The target was the acyl carrier protein from Lactobacillaceae.

Target sequence: MTNEEIFNKVQAILMDQFDLESNEVQLTTNFENDMEVDSLDLFEVLNKVEEEFDIELEVAEDIASVQDLVNKIQEQLSAK

Starting nanobody (VHH) binder, numbered sequentially along the chain: EVKLVESGGGLVQPGGSLRLSCAASGRLSDFSRFGWYRQTPGKQRDLVAGIGGESFRAYGDSVKGRFTISRDNTKNTVYLQMNSLKPEDTAVYYCAARPSRSSGLPRRWYWGQGTQVTVSS

Backbone model:
Amino acid sequence: MTNEEIFNKVQAILMDQFDLESNEVQLTTNFENDMEVDSLDLFEVLNKVEEEFDIELEVAEDIASVQDLVNKIQEQLSAK
Amino acid sequence: EVKLVESGGGLVQPGGSLRLSCAASGRLSDFSRFGWYRQTPGKQRDLVAGIGGESFRAYGDSVKGRFTISRDNTKNTVYLQMNSLKPEDTAVYYCAARPSRSSGLPRRWYWGQGTQVTVSS
Repeated sequence: MTNEEIFNKVQAILMDQFDLESNEVQLTTNFENDMEVDSLDLFEVLNKVEEEFDIELEVAEDIASVQDLVNKIQEQLSAK
Repeated sequence: EVKLVESGGGLVQPGGSLRLSCAASGRLSDFSRFGWYRQTPGKQRDLVAGIGGESFRAYGDSVKGRFTISRDNTKNTVYLQMNSLKPEDTAVYYCAARPSRSSGLPRRWYWGQGTQVTVSS
């Protein structure tokens, strides 16, 4: 699965969860600063991502941006 | 069968403390995600705190700094330490857990039956 394909799926999840437009969700988008996403919101998003990709993420405090999340997903998909 | 059983609820005065326990019927290591939710009459169940792996802890703004979620694998139990309790914390508290992929269990959320917490003078 390419990084672009991963991003597109993550973008769709975030757009749906937070009622956002596609231009509001980019790789550089910061969850806390740009999207007003708190830790509970992030927790729920990570759960949805795990279901979408059939992976198990190691949730760490260093997931701050969409790029960080995409990188974590790629890592877990490569380990499958 | 996966069963989660909450305990530790009760009546407490404002400013008091309670520790809720959530005992799992299987091994706690079979689960990768845990959450404590609460529900007041007429409202939806709200996520209060969550555990996602080794270091990630999530808290709602209204409980941040007062509540601490933790797990003890040796006792097969997830805890919610509730300090500085307020009347608005009054609710039924539910434990929820989702199995890890390696557990072989169905990948869905499992829920306890709830424990009542009442904060009143």

All structures and effects on binding were computational predictions, not measurements.

## Design 1: S100->Q

Replacing S100 in the binder's CDR3 with glutamine left predicted affinity about the same as in the starting design. The serine had only grazed target E56. The variant could not be placed reliably on the target, so the glutamine's contacts remained unknown, and the replacement was not kept.

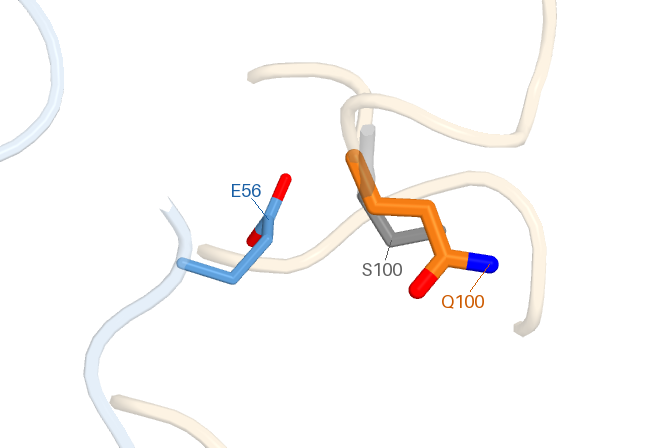
S100->Q beside target E56, with the old side chain in gray, the new one in orange and target residues in blue. Dashes in these pictures mark polar contacts in a single prediction; the text follows the consensus of the predictions, so the two can differ.

## Design 2: R33->I

The CDR1 replacement R33->I was predicted to be harmful. The arginine had formed a salt bridge with target E50, hydrogen-bonded to the backbone of target L57 and rested against target F43 and V59. No dependable pose emerged for the variant, but isoleucine cannot make those polar contacts, which probably contributed to the decline. The starting design was retained.

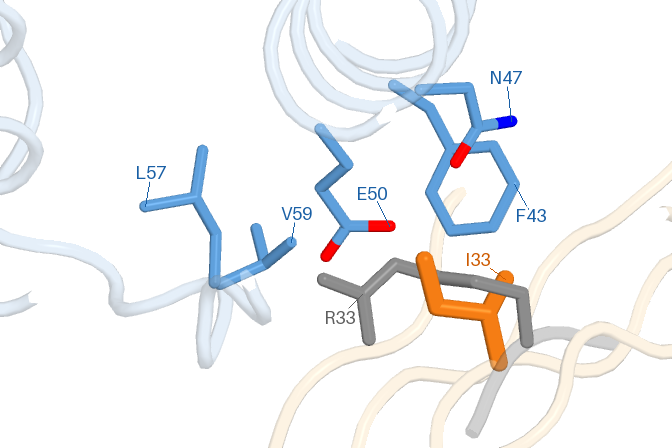
R33->I with target F43, N47, E50, L57 and V59.

## Design 3: I51->T

I51->T in CDR2 was predicted to be harmless but offered no gain. Both side chains made only marginal contact with target F43, suggesting that the position contributed little directly. Binder R33 gained a hydrogen bond to target N47, and binder R101 met target I55, without evident benefit. The replacement was dropped.

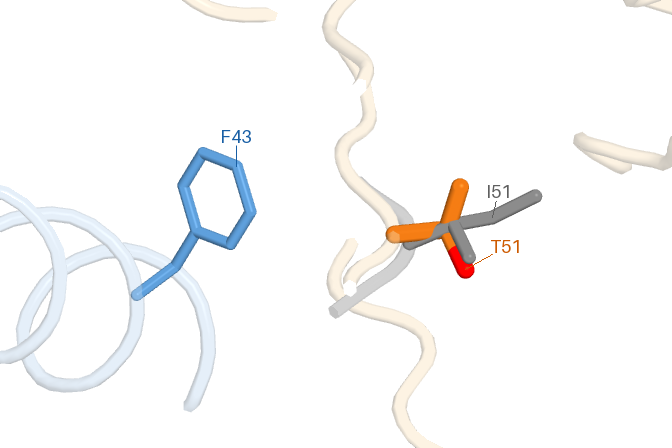
I51->T next to target F43.

## Design 4: G52->L

Predicted affinity was higher with G52->L in CDR2. Glycine had scarcely reached target F43 and V59, whereas leucine packed against both and against target L46. It probably helped by covering this hydrophobic patch, where a target helix meets a loop. Elsewhere, binder R33 lost its packing against target F43, while binder R101 gained a salt bridge with target D54 and contact with target I55. This became the best design so far.

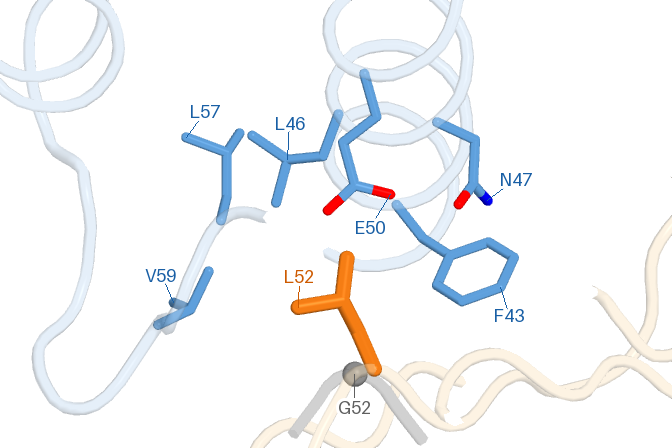
G52->L among target F43, L46, N47, E50, L57 and V59.

## Design 5: G50->D

Adding G50->D in CDR2 made predicted affinity far lower than in the best design so far. The glycine had lightly touched target F43, and the variant had no reliable pose. A plausible explanation was that aspartate crowded this spot, with the added cost of a charge beside an aromatic ring. G50 was retained.

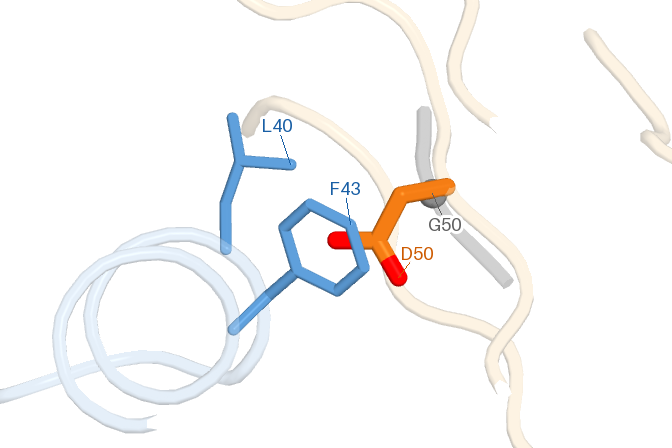
G50->D, laid onto the earlier design's pose, with target L40 and F43.

## Design 6: F56->M

F56->M, also in CDR2, lowered predicted affinity and was discarded. The binder's phenylalanine had lain against target L42, F43 and V59. Methionine is also hydrophobic, but its flexible chain may have covered that surface less well than a broad, rigid ring. The variant's placement was too uncertain to confirm this.

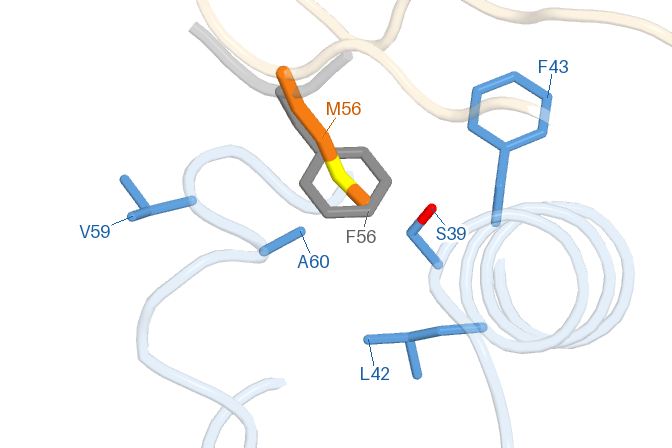
F56->M with target S39, L42, F43, V59 and A60.

## Design 7: R98->H

The CDR3 replacement R98->H left predicted affinity essentially unchanged. Arginine had formed salt bridges with target E50 and E51 and a hydrogen bond to the backbone of target N47, while histidine made no lasting contact. Binder R33 shifted its hydrogen bond from the target L57 backbone to N47, and binder L52 gained packing against target L57. Either these adjustments compensated or the salt bridges were worth little. The replacement was not carried forward.

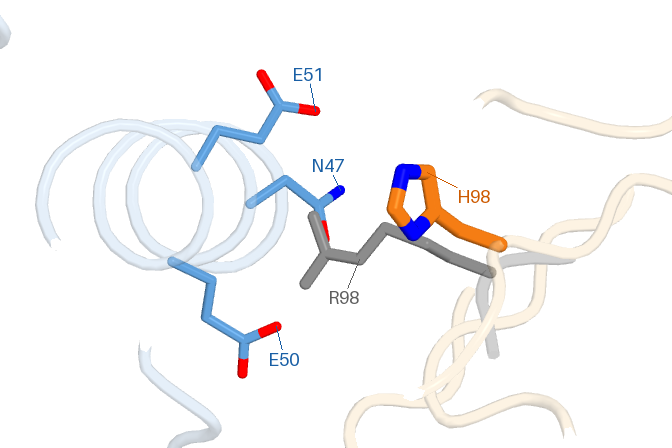
R98->H near target N47, E50 and E51.

## Design 8: R101->L

R101->L in CDR3 was predicted to be helpful. Arginine had made a salt bridge and a hydrogen bond with target D54 and packed against target I55 and E56, but it had also sat near the positively charged target K80. Leucine kept the packing and backbone hydrogen bond with target E56 and gave up the rest. Relief of the charge repulsion may have outweighed those losses. The best design so far now carried both L52 and L101.

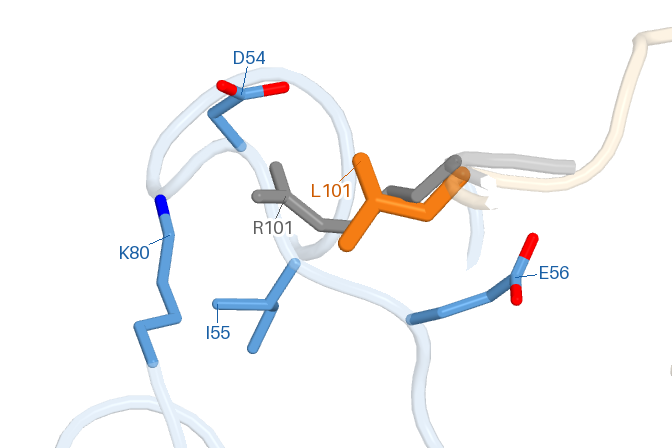
R101->L with target D54, I55, E56 and K80.

## Design 9: S100->R

With S100->R in CDR3, predicted affinity was lower. Like serine, arginine only brushed target E56, forming no salt bridge despite its opposite charge. Binder W109 lost its packing against target N47 and its hydrogen bond to target E51, so the harm may have come from an indirect disturbance of the loop. S100 stayed.

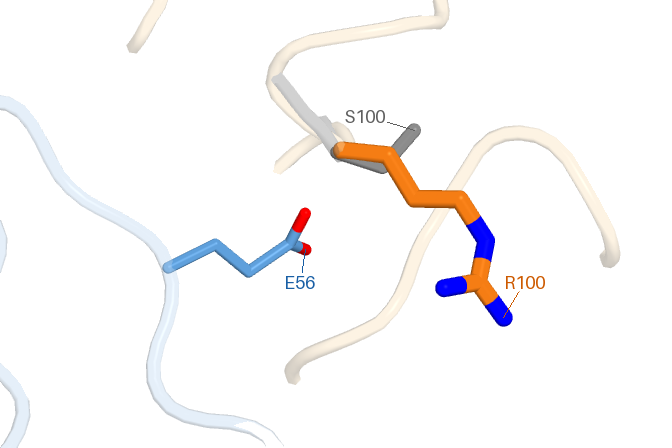
S100->R beside target E56.

## Design 10: R33->N

R33->N in CDR1 gave far higher predicted affinity. Arginine's salt bridge with target E50 and hydrogen bond to the target L57 backbone gave way to hydrogen bonds from asparagine to target N47 and E50. Binder S55 gained a hydrogen bond to the target V59 backbone, and binder F56 and L101 gained packing against target L46 and I55, respectively. Polar contacts were lost from binder S32 to target E56, and from binder R98 and W109 to target E51.

A short polar side chain may have let the neighboring loops settle while still bonding to the target helix. Isoleucine could not have offered those bonds, although it was tried before L52 and L101 were present. N33 joined those residues in the best design so far.

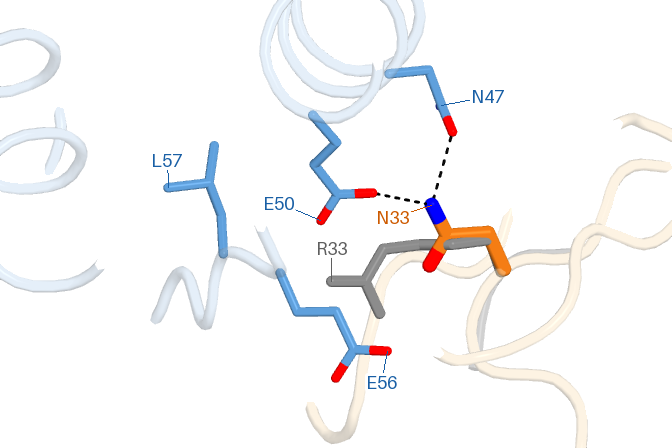
R33->N with target N47, E50, E56 and L57.

## Design 11: S100->K

S100->K in CDR3 was predicted to be neutral and was not adopted. Lysine, like serine, made only glancing contact with target E56, although binder R107 gained a salt bridge to that residue. Positive charge alone therefore seemed unlikely to explain the earlier result with arginine, though the surrounding design had since changed.

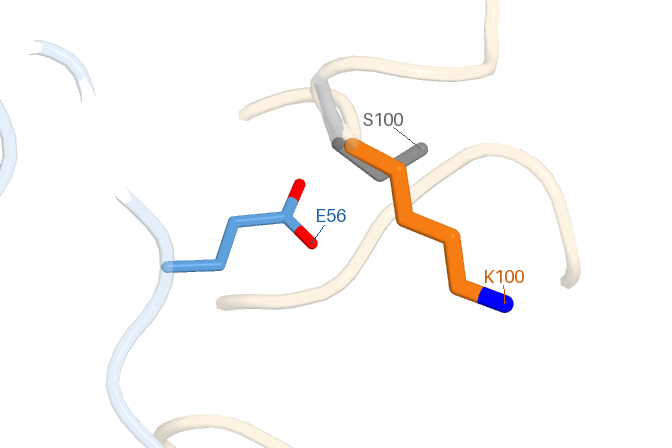
S100->K beside target E56.

## Design 12: G53->H

G53->H in CDR2 was predicted to be harmful. Glycine had made no consistent contact, whereas histidine hydrogen-bonded to target E50 and packed against target E56, L57 and E58. Binder R98 regained its salt bridge with target E51, but binder F56 lost contact with target V59. The contacts did not clearly explain the decline; the lost packing or a need for glycine's flexibility may have mattered. G53 was kept.

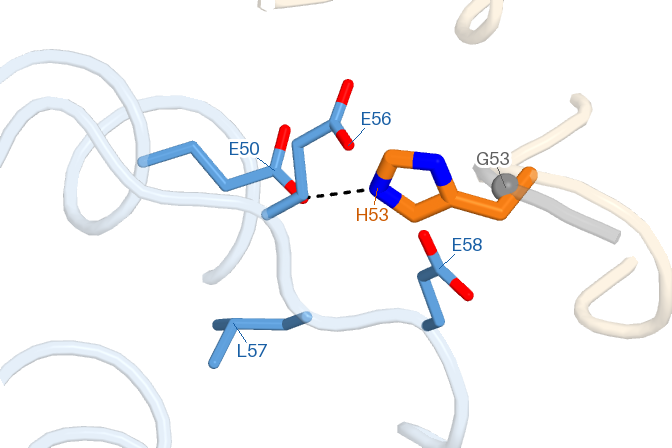
G53->H with target E50, E56, L57 and E58.

## Design 13: G50->H

Predicted affinity was much lower after G50->H in CDR2, and the replacement was rejected. Glycine had sat just within reach of target F43, and no trustworthy pose was obtained with histidine. Because the chemically different aspartate had fared similarly, lack of room was the simplest explanation for both.

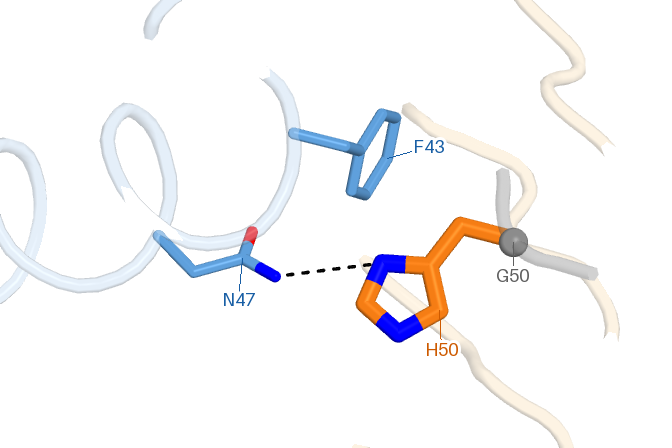
G50->H near target F43 and N47.

## Design 14: E54->N

E54->N in CDR2 made no appreciable difference to predicted affinity. Glutamate had lacked a stable contact, while asparagine hydrogen-bonded to and packed against target E58. The hydrogen bond to the target V59 backbone passed from binder S55 to the backbone of binder F56. The new contacts apparently added little, and the best design so far stood.

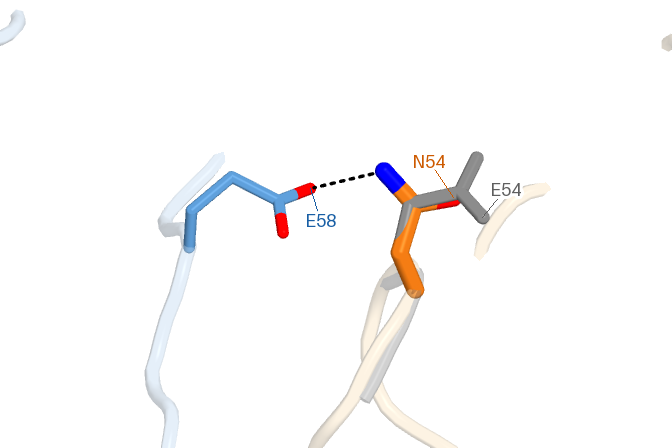
E54->N next to target E58.

## Design 15: R98->L

R98->L in CDR3 was predicted to be harmless, though not helpful, and was not kept. Arginine's salt bridge with target E50 and hydrogen bond to the target N47 backbone were lost, and leucine hardly reached either residue. Binder R107 exchanged its salt bridge with target D54 for bridges to target E50 and E56. As with histidine, the result suggested that R98's contacts were dispensable or readily offset.

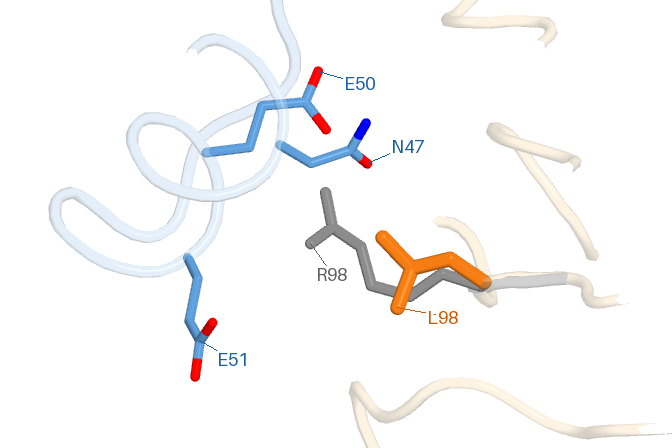
R98->L near target N47, E50 and E51.

## Design 16: L52->V

Predicted affinity held about level with L52->V in CDR2. Leucine had packed against target F43, L46 and L57, and valine retained F43 and L46. Binder W109 gained contact with target F43, while binder S55 lost its hydrogen bond to the target V59 backbone. A smaller hydrophobic side chain thus appeared sufficient, but L52 remained.

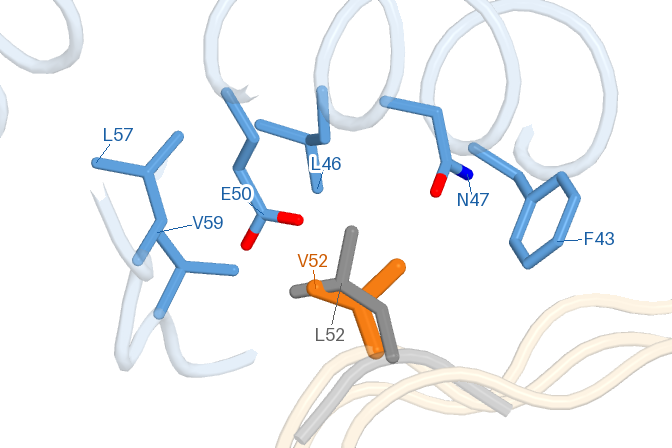
L52->V among target F43, L46, N47, E50, L57 and V59.

## The final design

Design 10 was the best overall. It combined G52->L, R101->L and R33->N, with a confidently modelled interface and far higher predicted affinity than the starting design.

Final sequence: EVKLVESGGGLVQPGGSLRLSCAASGRLSDFSNFGWYRQTPGKQRDLVAGILGESFRAYGDSVKGRFTISRDNTKNTVYLQMNSLKPEDTAVYYCAARPSLSSGLPRRWYWGQGTQVTVSS

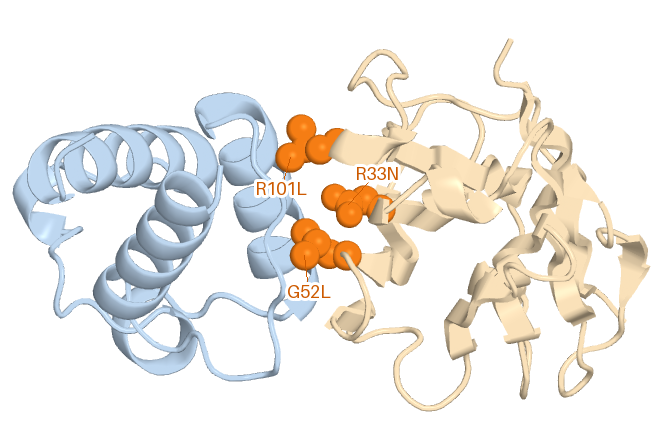
The final complex, with the target in pale blue, the binder in pale orange and the replaced side chains N33, L52 and L101 as orange spheres.

## What the predictions favored

The predictions favored hydrophobic cover over target F43 and its neighbors, with leucine or valine at binder position 52 and phenylalanine rather than methionine at 56. Binder L47 and A58 also packed against target L40 and F43 but were never varied. At binder position 33, the preference was for a short polar side chain, asparagine, bonding to target N47 and E50. At 101, it was for leucine lying along target D54 to E56, in place of a positive charge near target K80.

The replacements to avoid in the binder were, above all, side chains at G50, followed by histidine at 53, isoleucine at 33 and arginine at 100. Binder positions 51, 54 and 98 tolerated the replacements tried without benefiting. Although the target surface was acidic, close packing and well-placed hydrogen bonds appeared to do more for predicted affinity than salt bridges did.